# Editing a minibinder against a Halapricum BsuPI domain protein

The target is the intracellular proteinase inhibitor BsuPI domain-containing protein from Halapricum.

Target sequence: MATRRSRDMTLDCTLSVEQADGELSITLTATNTGSEPVELTFSDGQTIEAVAEHGSQEIWRYSEGRMFTQALRTERLAPDERLVESVTWSQPPAGGYDVRAWLCANGVDCGATAAVSP

Starting binder sequence: ERERERELREEIERAFRRYLRENYGYDDDEDIEIEIIEVRDRSGRVFEYRVKITIGGDTFDFKFNEPKRFVR

Modelled complex:
């Protein structure tokens, strides 16, 4: 019986950005593409983080000015199950940006990037 | 310093009201009690606020991310 979590953890993260009414809706979808259940542990209520960068400069971060529950959480994804989480960037300045978003799960590297021009 | 503390409490209450609106879809005028715990690095700079909020007899623990406006 294998005990190596990194070998059994197969996550695919995709990013979708929709613009409407002066807002950007940023959606990260994490899919368990493996054949084993994946257990995701979060240190607090923040499921994803998102940032917007102009060049190399971070100009917006979703978590700024927000609060999140201080509770250890575990989410379990069966094979082919998805975790879908959305955040909003209100009144983004006009311009070209790279939006990066990622899962805030401990020990997990799953995220994506999209270019946006609000 | 008193002005900064007042501003911090206002930001925390604003963030909590936003949390309620986004997660439960309501804005409740019930009184809240806020206890702030500053988490500091080795140089004494605050890098995280832990906030205990009591509302309706229930107590909840949060992490608050201070806006970088005060550091920009």
């Amino acid at each position: 019986m294998a005990t190596r979590r990194s070998r059994d953890m197969t996550l695919d993260c995709t990013l979708s950005v929709e613009q409407a009414d002066g807002e950007l809706s940023i959606t990260l979808t994490a899919t368990n593409t493996g054949s084993e259940p994946v257990e995701l542990t979060f240190s607090d209520g923040q499921t994803i983080e998102a940032v917007a960068e102009h060049g190399s400069q971070e100009i917006w971060r979703y978590s700024e000015g927000r609060m999140f529950t201080q509770a250890l959480r575990t989410e379990r994804l069966a094979p082919d199950e998805r975790l879908v989480e959305s955040v909003t960037w209100s009144q983004p300045p006009a311009g070209g940006y790279d939006v990066r978003a990622w899962l805030c799960a401990n020990g997990v590297d799953c995220g994506a990037t999209a270019a946006v021009s609000p | 310093e008193r002005e900064r503390e007042r501003e911090l409490r206002e930001e925390i209450e604003r963030a909590f009201r936003r949390y309620l609106r986004e997660n439960y879809g309501y804005d409740d005028d019930e009184d809240i009690e806020i206890e702030i715990i500053e988490v500091r690095d080795r140089s004494g700079r605050v890098f995280e606020y832990r906030v205990k909020i009591t509302i309706g007899g229930d107590t909840f623990d949060f992490k608050f991310n201070e806006p970088k406006r005060f550091v920009r």

All structures and outcomes here are computed rather than measured, so real binding may differ.

## Asn23Glu, Asp61Asn and Phe62Met

In the binder's third strand, Phe62 lies against target Met67, Phe68 and Thr69, while Asp61 pairs its backbone with target Gln70. Asn23, in the first helix, has no lasting contact. What the three edits produce is tighter predicted binding, and this candidate becomes the working design.

Asn61 keeps the pairing and Glu23 stays out of the interface. Met62 covers the same residues as the ring and adds a backbone hydrogen bond to target Gln70, while binder Ile12 now meets target Met67. Flexible methionine may let the strands settle together, though no edit can be credited individually.

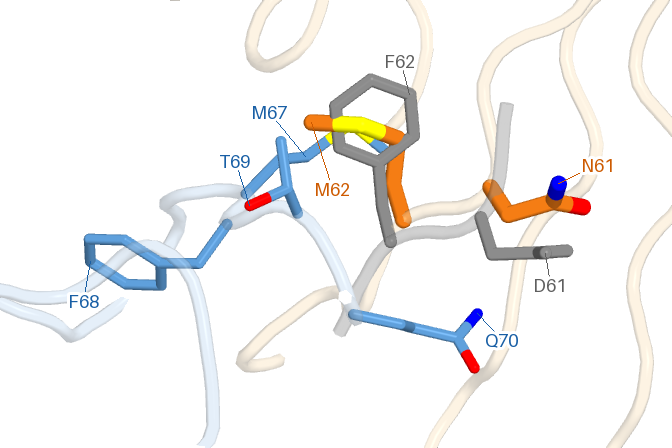
Phe62Met and Asp61Asn beside target Met67, Phe68, Thr69 and Gln70, with old side chains gray, new ones orange and target residues blue. Dashes in these pictures mark polar contacts in a single prediction; the text counts only contacts that most of the models share.

## Ile12Val

This edit shortens a helix residue that rests on target Met67. It seems to leave predicted affinity intact, and the working design keeps isoleucine. Valine still reaches the methionine, so the extra carbon probably adds little.

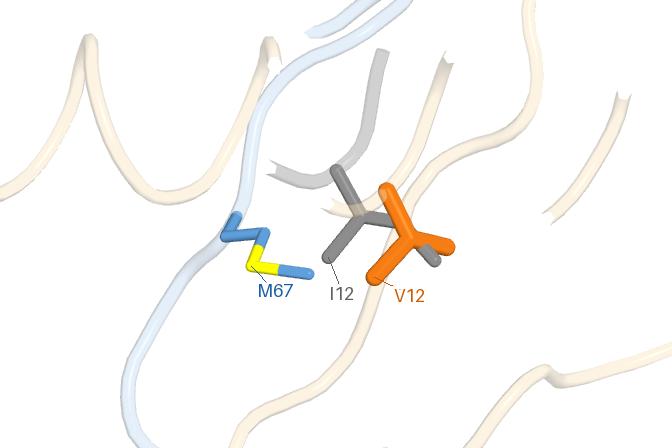
Ile12Val next to target Met67.

## Glu10Arg

Here the charge is reversed at a helix position with no stable target contact. With Glu10Arg, the binder is predicted to bind about as tightly, and the edit is not kept. Arginine finds no partner either, and binder Ile12 loses touch with target Met67 at no evident cost.

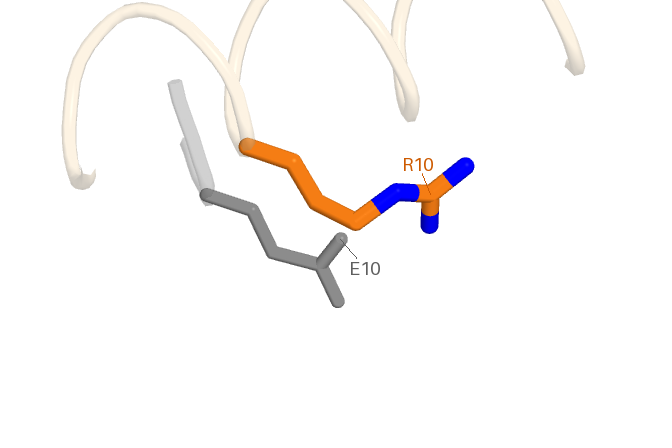
Glu10Arg, with no target residue near enough to draw.

## Arg18Glu, Lys63Ile and Lys68Arg

Binder Arg18 leans on target Arg66 despite their like charges, and Lys68 touches target Glu64. Binder Lys63 forms a salt bridge with target Asp44, pairs its backbone with target Phe68 and touches target Gln70.

The variant shows far poorer predicted binding and is dropped. It cannot be placed reliably on the target, so its contacts are unknown. Losing the salt bridge is one plausible cause.

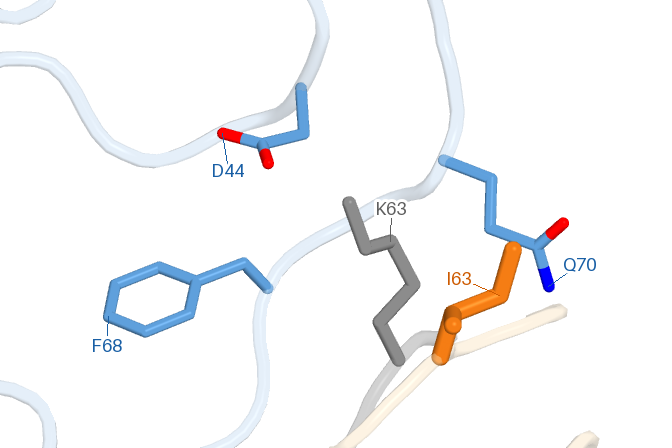
Lys63Ile overlaid on the earlier design's pose, with target Asp44, Phe68 and Gln70.

## Glu66Ala

Binder Glu66 sits in the loop after the third strand and only grazes target Gly65. Replacing it with alanine produces tighter modelled binding, and the edit joins the working design.

Ala66 makes no persistent contact, and binder Lys68 stops packing against target Glu64, so the contacts don't explain the gain. Removing a negative charge near that target glutamate might ease repulsion.

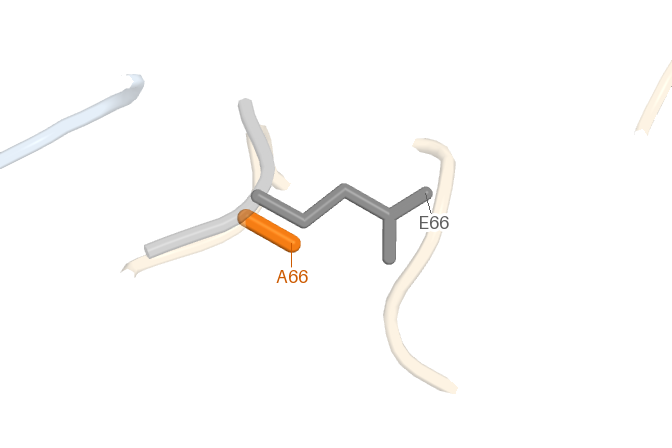
Glu66Ala, with no target residue within drawing distance.

## Asn61Ser, Asn65Ser and Pro67Phe

Binder Asn65 hydrogen bonds to target Ser63 and pairs its backbone with target Gly65 and Arg66. Asn61 pairs with target Gln70, and Pro67, in the binder's loop, rests on target Gly65. The edits seem to diminish predicted affinity greatly and are discarded.

Both serines keep the backbone pairing, but Ser65 loses the hydrogen bonds to target Ser63, perhaps because it is too short. Phe67 contacts target Arg61 instead, and binder Met62 loses its bond to target Gln70. Any of these changes could contribute.

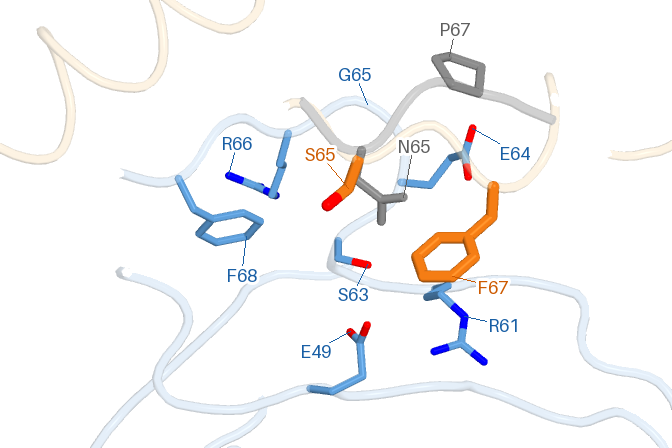
Asn65Ser and Pro67Phe among target residues including Arg61, Ser63, Gly65 and Arg66.

## Arg18Gln, Lys63Glu and Pro67Glu

These binder positions contact target Arg66, Asp44 and Gly65, respectively. With all three edited, the binder is expected to bind far less tightly, so the working design stands.

No dependable complex emerges. Glu63 would put an acid opposite target Asp44, plausibly turning attraction into repulsion, but the other edits may share the blame.

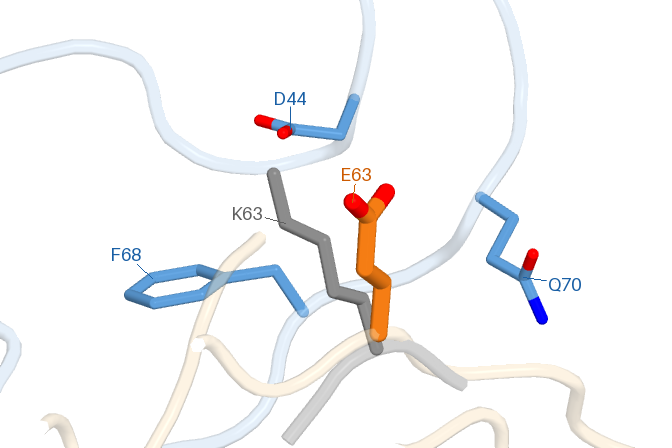
Lys63Glu superimposed on the earlier design's pose, near target Asp44, Phe68 and Gln70.

## Arg14Lys

Binder Arg14 is a helix residue without a regular target partner. The Arg14Lys variant shows essentially unchanged binding in the prediction and is not adopted. Lysine keeps the charge and also stays free of the target, which probably explains the tolerance.

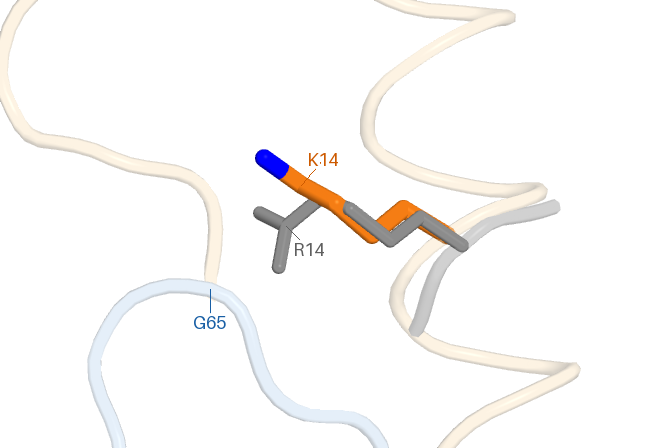
Arg14Lys with target Gly65.

## Arg18Glu, Met62Val and Lys68Phe

Binder Met62 spans target Met67 through Gln70, Arg18 adjoins target Arg66, and Lys68 has a backbone hydrogen bond to target Glu64. What this combination produces is much weaker predicted binding, and it is set aside.

The binder's placement is too uncertain to read contacts from. Valine may cover less of the target strand than methionine, but this candidate cannot separate that from the charge changes.

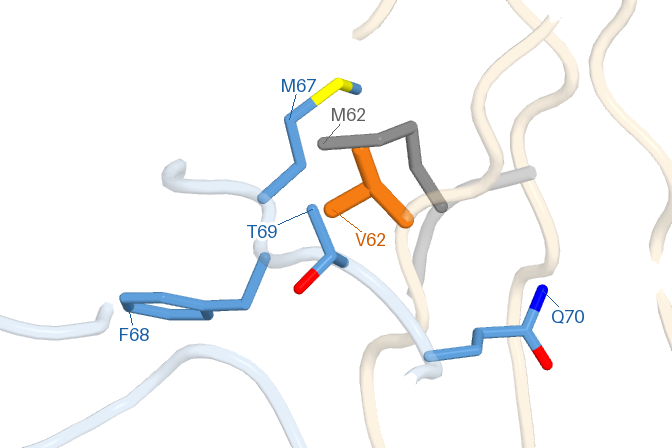
Met62Val laid onto the earlier design's pose, with target Met67, Phe68, Thr69 and Gln70.

## Val51Trp, Lys63Phe and Phe64Ser

Val51, in the binder's second strand, touches target Met67. Phe64 covers target Gly65, Arg66 and Met67, and Lys63 supplies the salt bridge to target Asp44. These edits seem to cut computed affinity sharply, and none is kept.

Again there is no trustworthy bound structure. Tryptophan could crowd the target methionine, serine removes a broad packing surface, and phenylalanine cannot form the salt bridge.

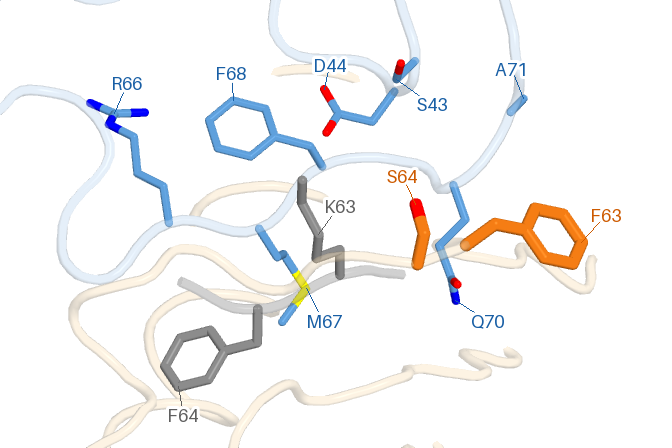
Lys63Phe and Phe64Ser on the earlier design's pose, with target residues including Asp44, Arg66, Met67 and Phe68.

## Ile12Val, Ala15Ser and Glu22Ala

Along the binder helix, Ile12 now only brushes target Met67, Ala15 sits against target Arg66 and Met67, and Glu22 forms a salt bridge with that arginine. With these edits, the binder is predicted to bind less tightly, and they are left out.

Val12 remains marginal, while Ser15 touches target Met67 and hydrogen bonds to the target backbone at Gly65 and Met67. The salt bridge disappears, as does the bond from binder Met62 to target Gln70. The new hydrogen bonds apparently fail to repay those losses.

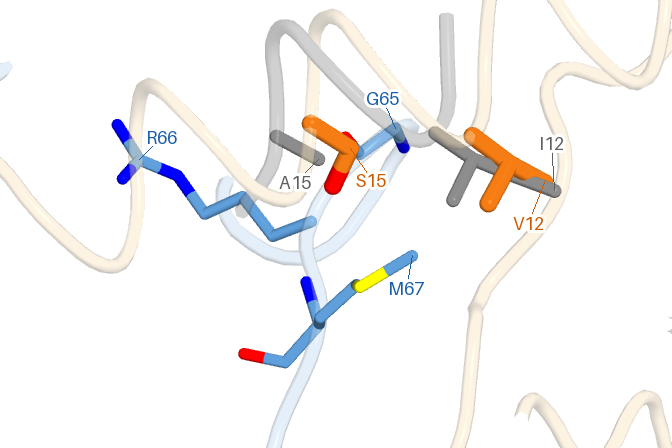
Ala15Ser and Ile12Val beside target Gly65, Arg66 and Met67.

## Met62Ser

This edit puts a small polar residue where methionine lies along target Met67, Phe68 and Thr69 and bonds to Gln70. The variant shows much poorer modelled binding, so methionine stays.

Ser62 hardly reaches any of them, and binder Ala15 and Arg18 stop packing against target Arg66. Binder Pro67 gains contact with target Glu64 and Lys68 a salt bridge with target Glu58, but the lost nonpolar packing likely outweighs both.

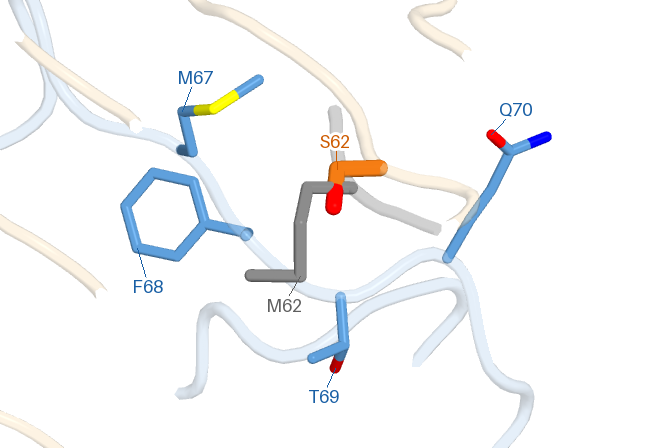
Met62Ser opposite target Met67, Phe68, Thr69 and Gln70.

## Ala15Val, Tyr19Glu and Glu22Arg

In the helix, Ala15 meets target Arg66 and Met67, Tyr19 rests on target Thr69, and Glu22 pairs with target Arg66. The edits produce weaker predicted binding and are not carried forward.

Val15 retains only the methionine contact, and neither Glu19 nor Arg22 engages the target. Binder Arg18 and Ile53 lose packing and Met62 its hydrogen bond, although Lys63 gains contact with target Gln70. The helix probably sits less snugly without its salt bridge and aromatic contact.

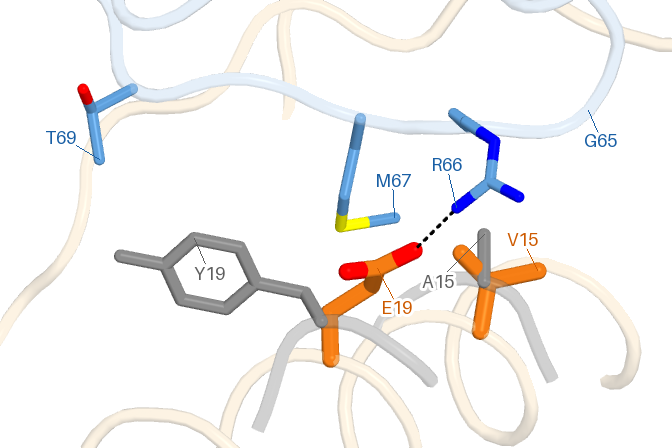
Ala15Val and Tyr19Glu with target Gly65, Arg66, Met67 and Thr69.

## Arg50His, Met62Tyr and Pro67Leu

Arg50, in the binder's second strand, touches target Gln70, Met62 lines the target strand, and Pro67 meets target Gly65. Editing them together seems to lower predicted affinity steeply, leaving the working design as it is.

His50 adds a hydrogen bond to target Gln70, while Tyr62 keeps the packing but loses its own bond there. Leu67 shifts to target Glu64, and binder Arg18 stops packing against target Arg66. A rigid ring or a looser loop may hurt, but the contacts don't readily explain so large a drop.

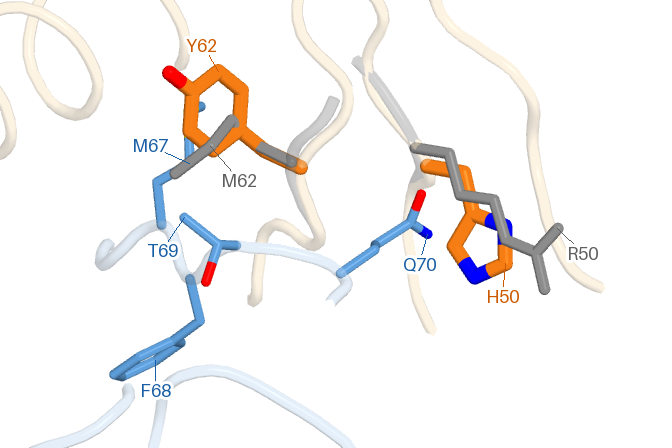
Met62Tyr and Arg50His near target Met67, Phe68, Thr69 and Gln70.

## Arg50Ile

This edit removes the charge from a side chain lying against target Gln70. With Arg50Ile, the binder is expected to bind about as tightly, and arginine is retained. Isoleucine preserves the contact, suggesting that the charge is dispensable. Binder Met62 loses its hydrogen bond to target Gln70, so that bond alone probably matters little.

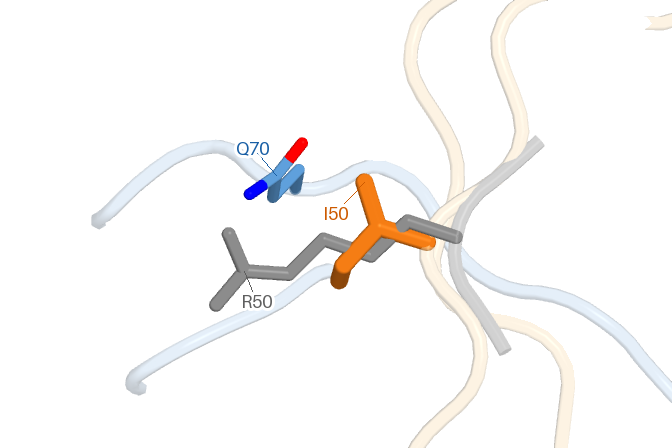
Arg50Ile beside target Gln70.

## Met62Val

Valine now replaces the methionine spanning target Met67 through Gln70, with no accompanying edits. The variant shows poorer computed binding and is dropped.

Val62 reaches target Met67 and Phe68 but no longer Thr69 or Gln70, and binder Ala15 loses target Arg66. New contacts from binder Tyr19 to target Met67 and Lys68 to target Glu58 do not compensate. The penalty is milder than with serine, suggesting that both reach and nonpolar character count.

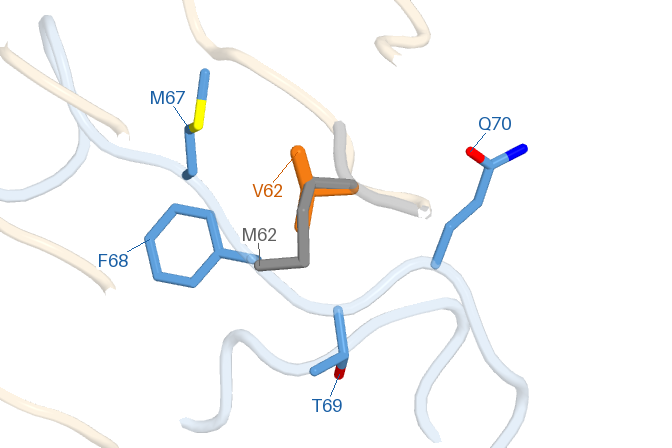
Met62Val facing target Met67, Phe68, Thr69 and Gln70.

## Arg18Glu, Asn61Ser and Asn65Ser

The binder's two asparagines hold opposite ends of the strand pairing, at target Gln70 and at target Ser63, Gly65 and Arg66. Arg18 also contacts target Arg66. What these edits produce is far weaker predicted binding, and they are discarded.

Ser61 now pairs with target Phe68 and Ser65 bonds to target Glu64, while binder Glu18 and Ala15 lose their contacts. The strand appears to slip out of register, possibly because the asparagines help to align it.

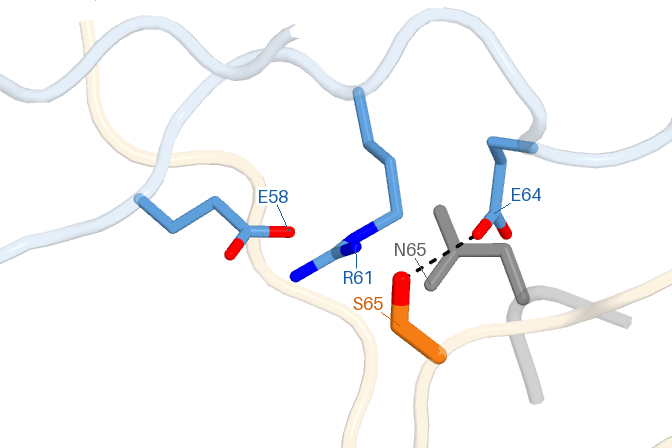
Asn65Ser with the old binder laid onto the new pose, near target Glu58, Arg61 and Glu64.

## Phe64Ile

The ring of binder Phe64 lies across target Gly65, Arg66 and Met67. Phe64Ile seems to diminish modelled affinity, so phenylalanine remains.

Isoleucine touches the same residues, but binder Asn65 loses its packing with target Ser63 and its backbone bond to target Gly65, and Ala15 loses target Arg66. Although Lys63 gains some packing, the flat ring probably supports this end of the interface better than a branched side chain.

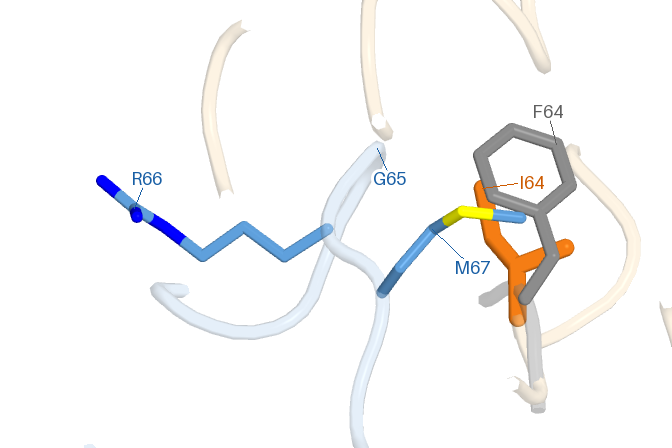
Phe64Ile against target Gly65, Arg66 and Met67.

## Arg18Leu

Binder Arg18 touches target Arg66, bringing two positive charges together. With Arg18Leu, the binder is predicted to bind about as tightly, and the edit is not taken up. Leucine only skims the target arginine, so reduced repulsion may offset reduced packing.

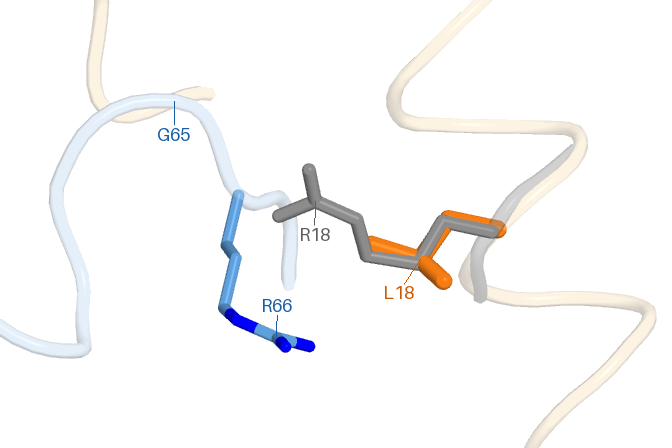
Arg18Leu near target Gly65 and Arg66.

## The final design and what the target wants

The best design carries Asn23Glu, Asp61Asn, Phe62Met and Glu66Ala. It is predicted to bind far better than the start, with a confidently modelled interface.

Final binder sequence: ERERERELREEIERAFRRYLREEYGYDDDEDIEIEIIEVRDRSGRVFEYRVKITIGGDTFNMKFNAPKRFVR

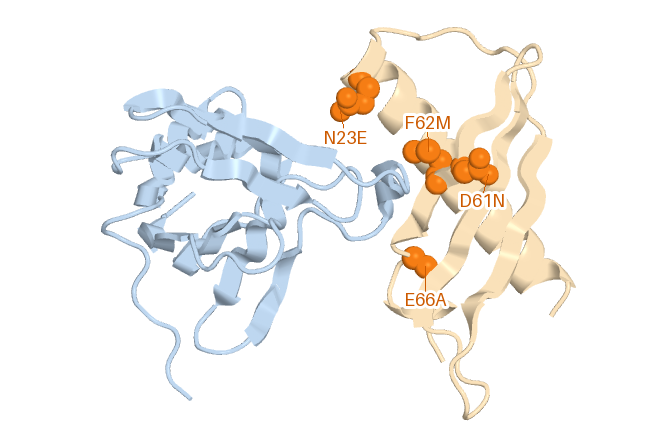
The final complex, with the target pale blue, the binder pale orange and side chains that differ from the start as orange spheres.

The predictions favor a binder strand, residues 61 to 65, that pairs its backbone with target Gly65 through Gln70. Position 62 does best with a long, flexible, nonpolar methionine, and position 64 prefers phenylalanine to isoleucine. Together with binder Ala15, Phe16, Val51 and Ile53, they surround target Met67. In the adjoining binder loop, alanine is favored over glutamate at position 66.

Around that core, the predictions favor keeping Lys63 for target Asp44, Glu22 for target Arg66, Asn65 for target Ser63, Tyr19 for target Thr69 and Pro67 for target Gly65, though this evidence comes only from combined edits. Binder positions 10, 12, 14, 18 and 50 each tolerate the single substitution tried. The changes to avoid are shrinking Met62 or Phe64, and combinations that remove the salt bridges or disturb the ends of the paired strand.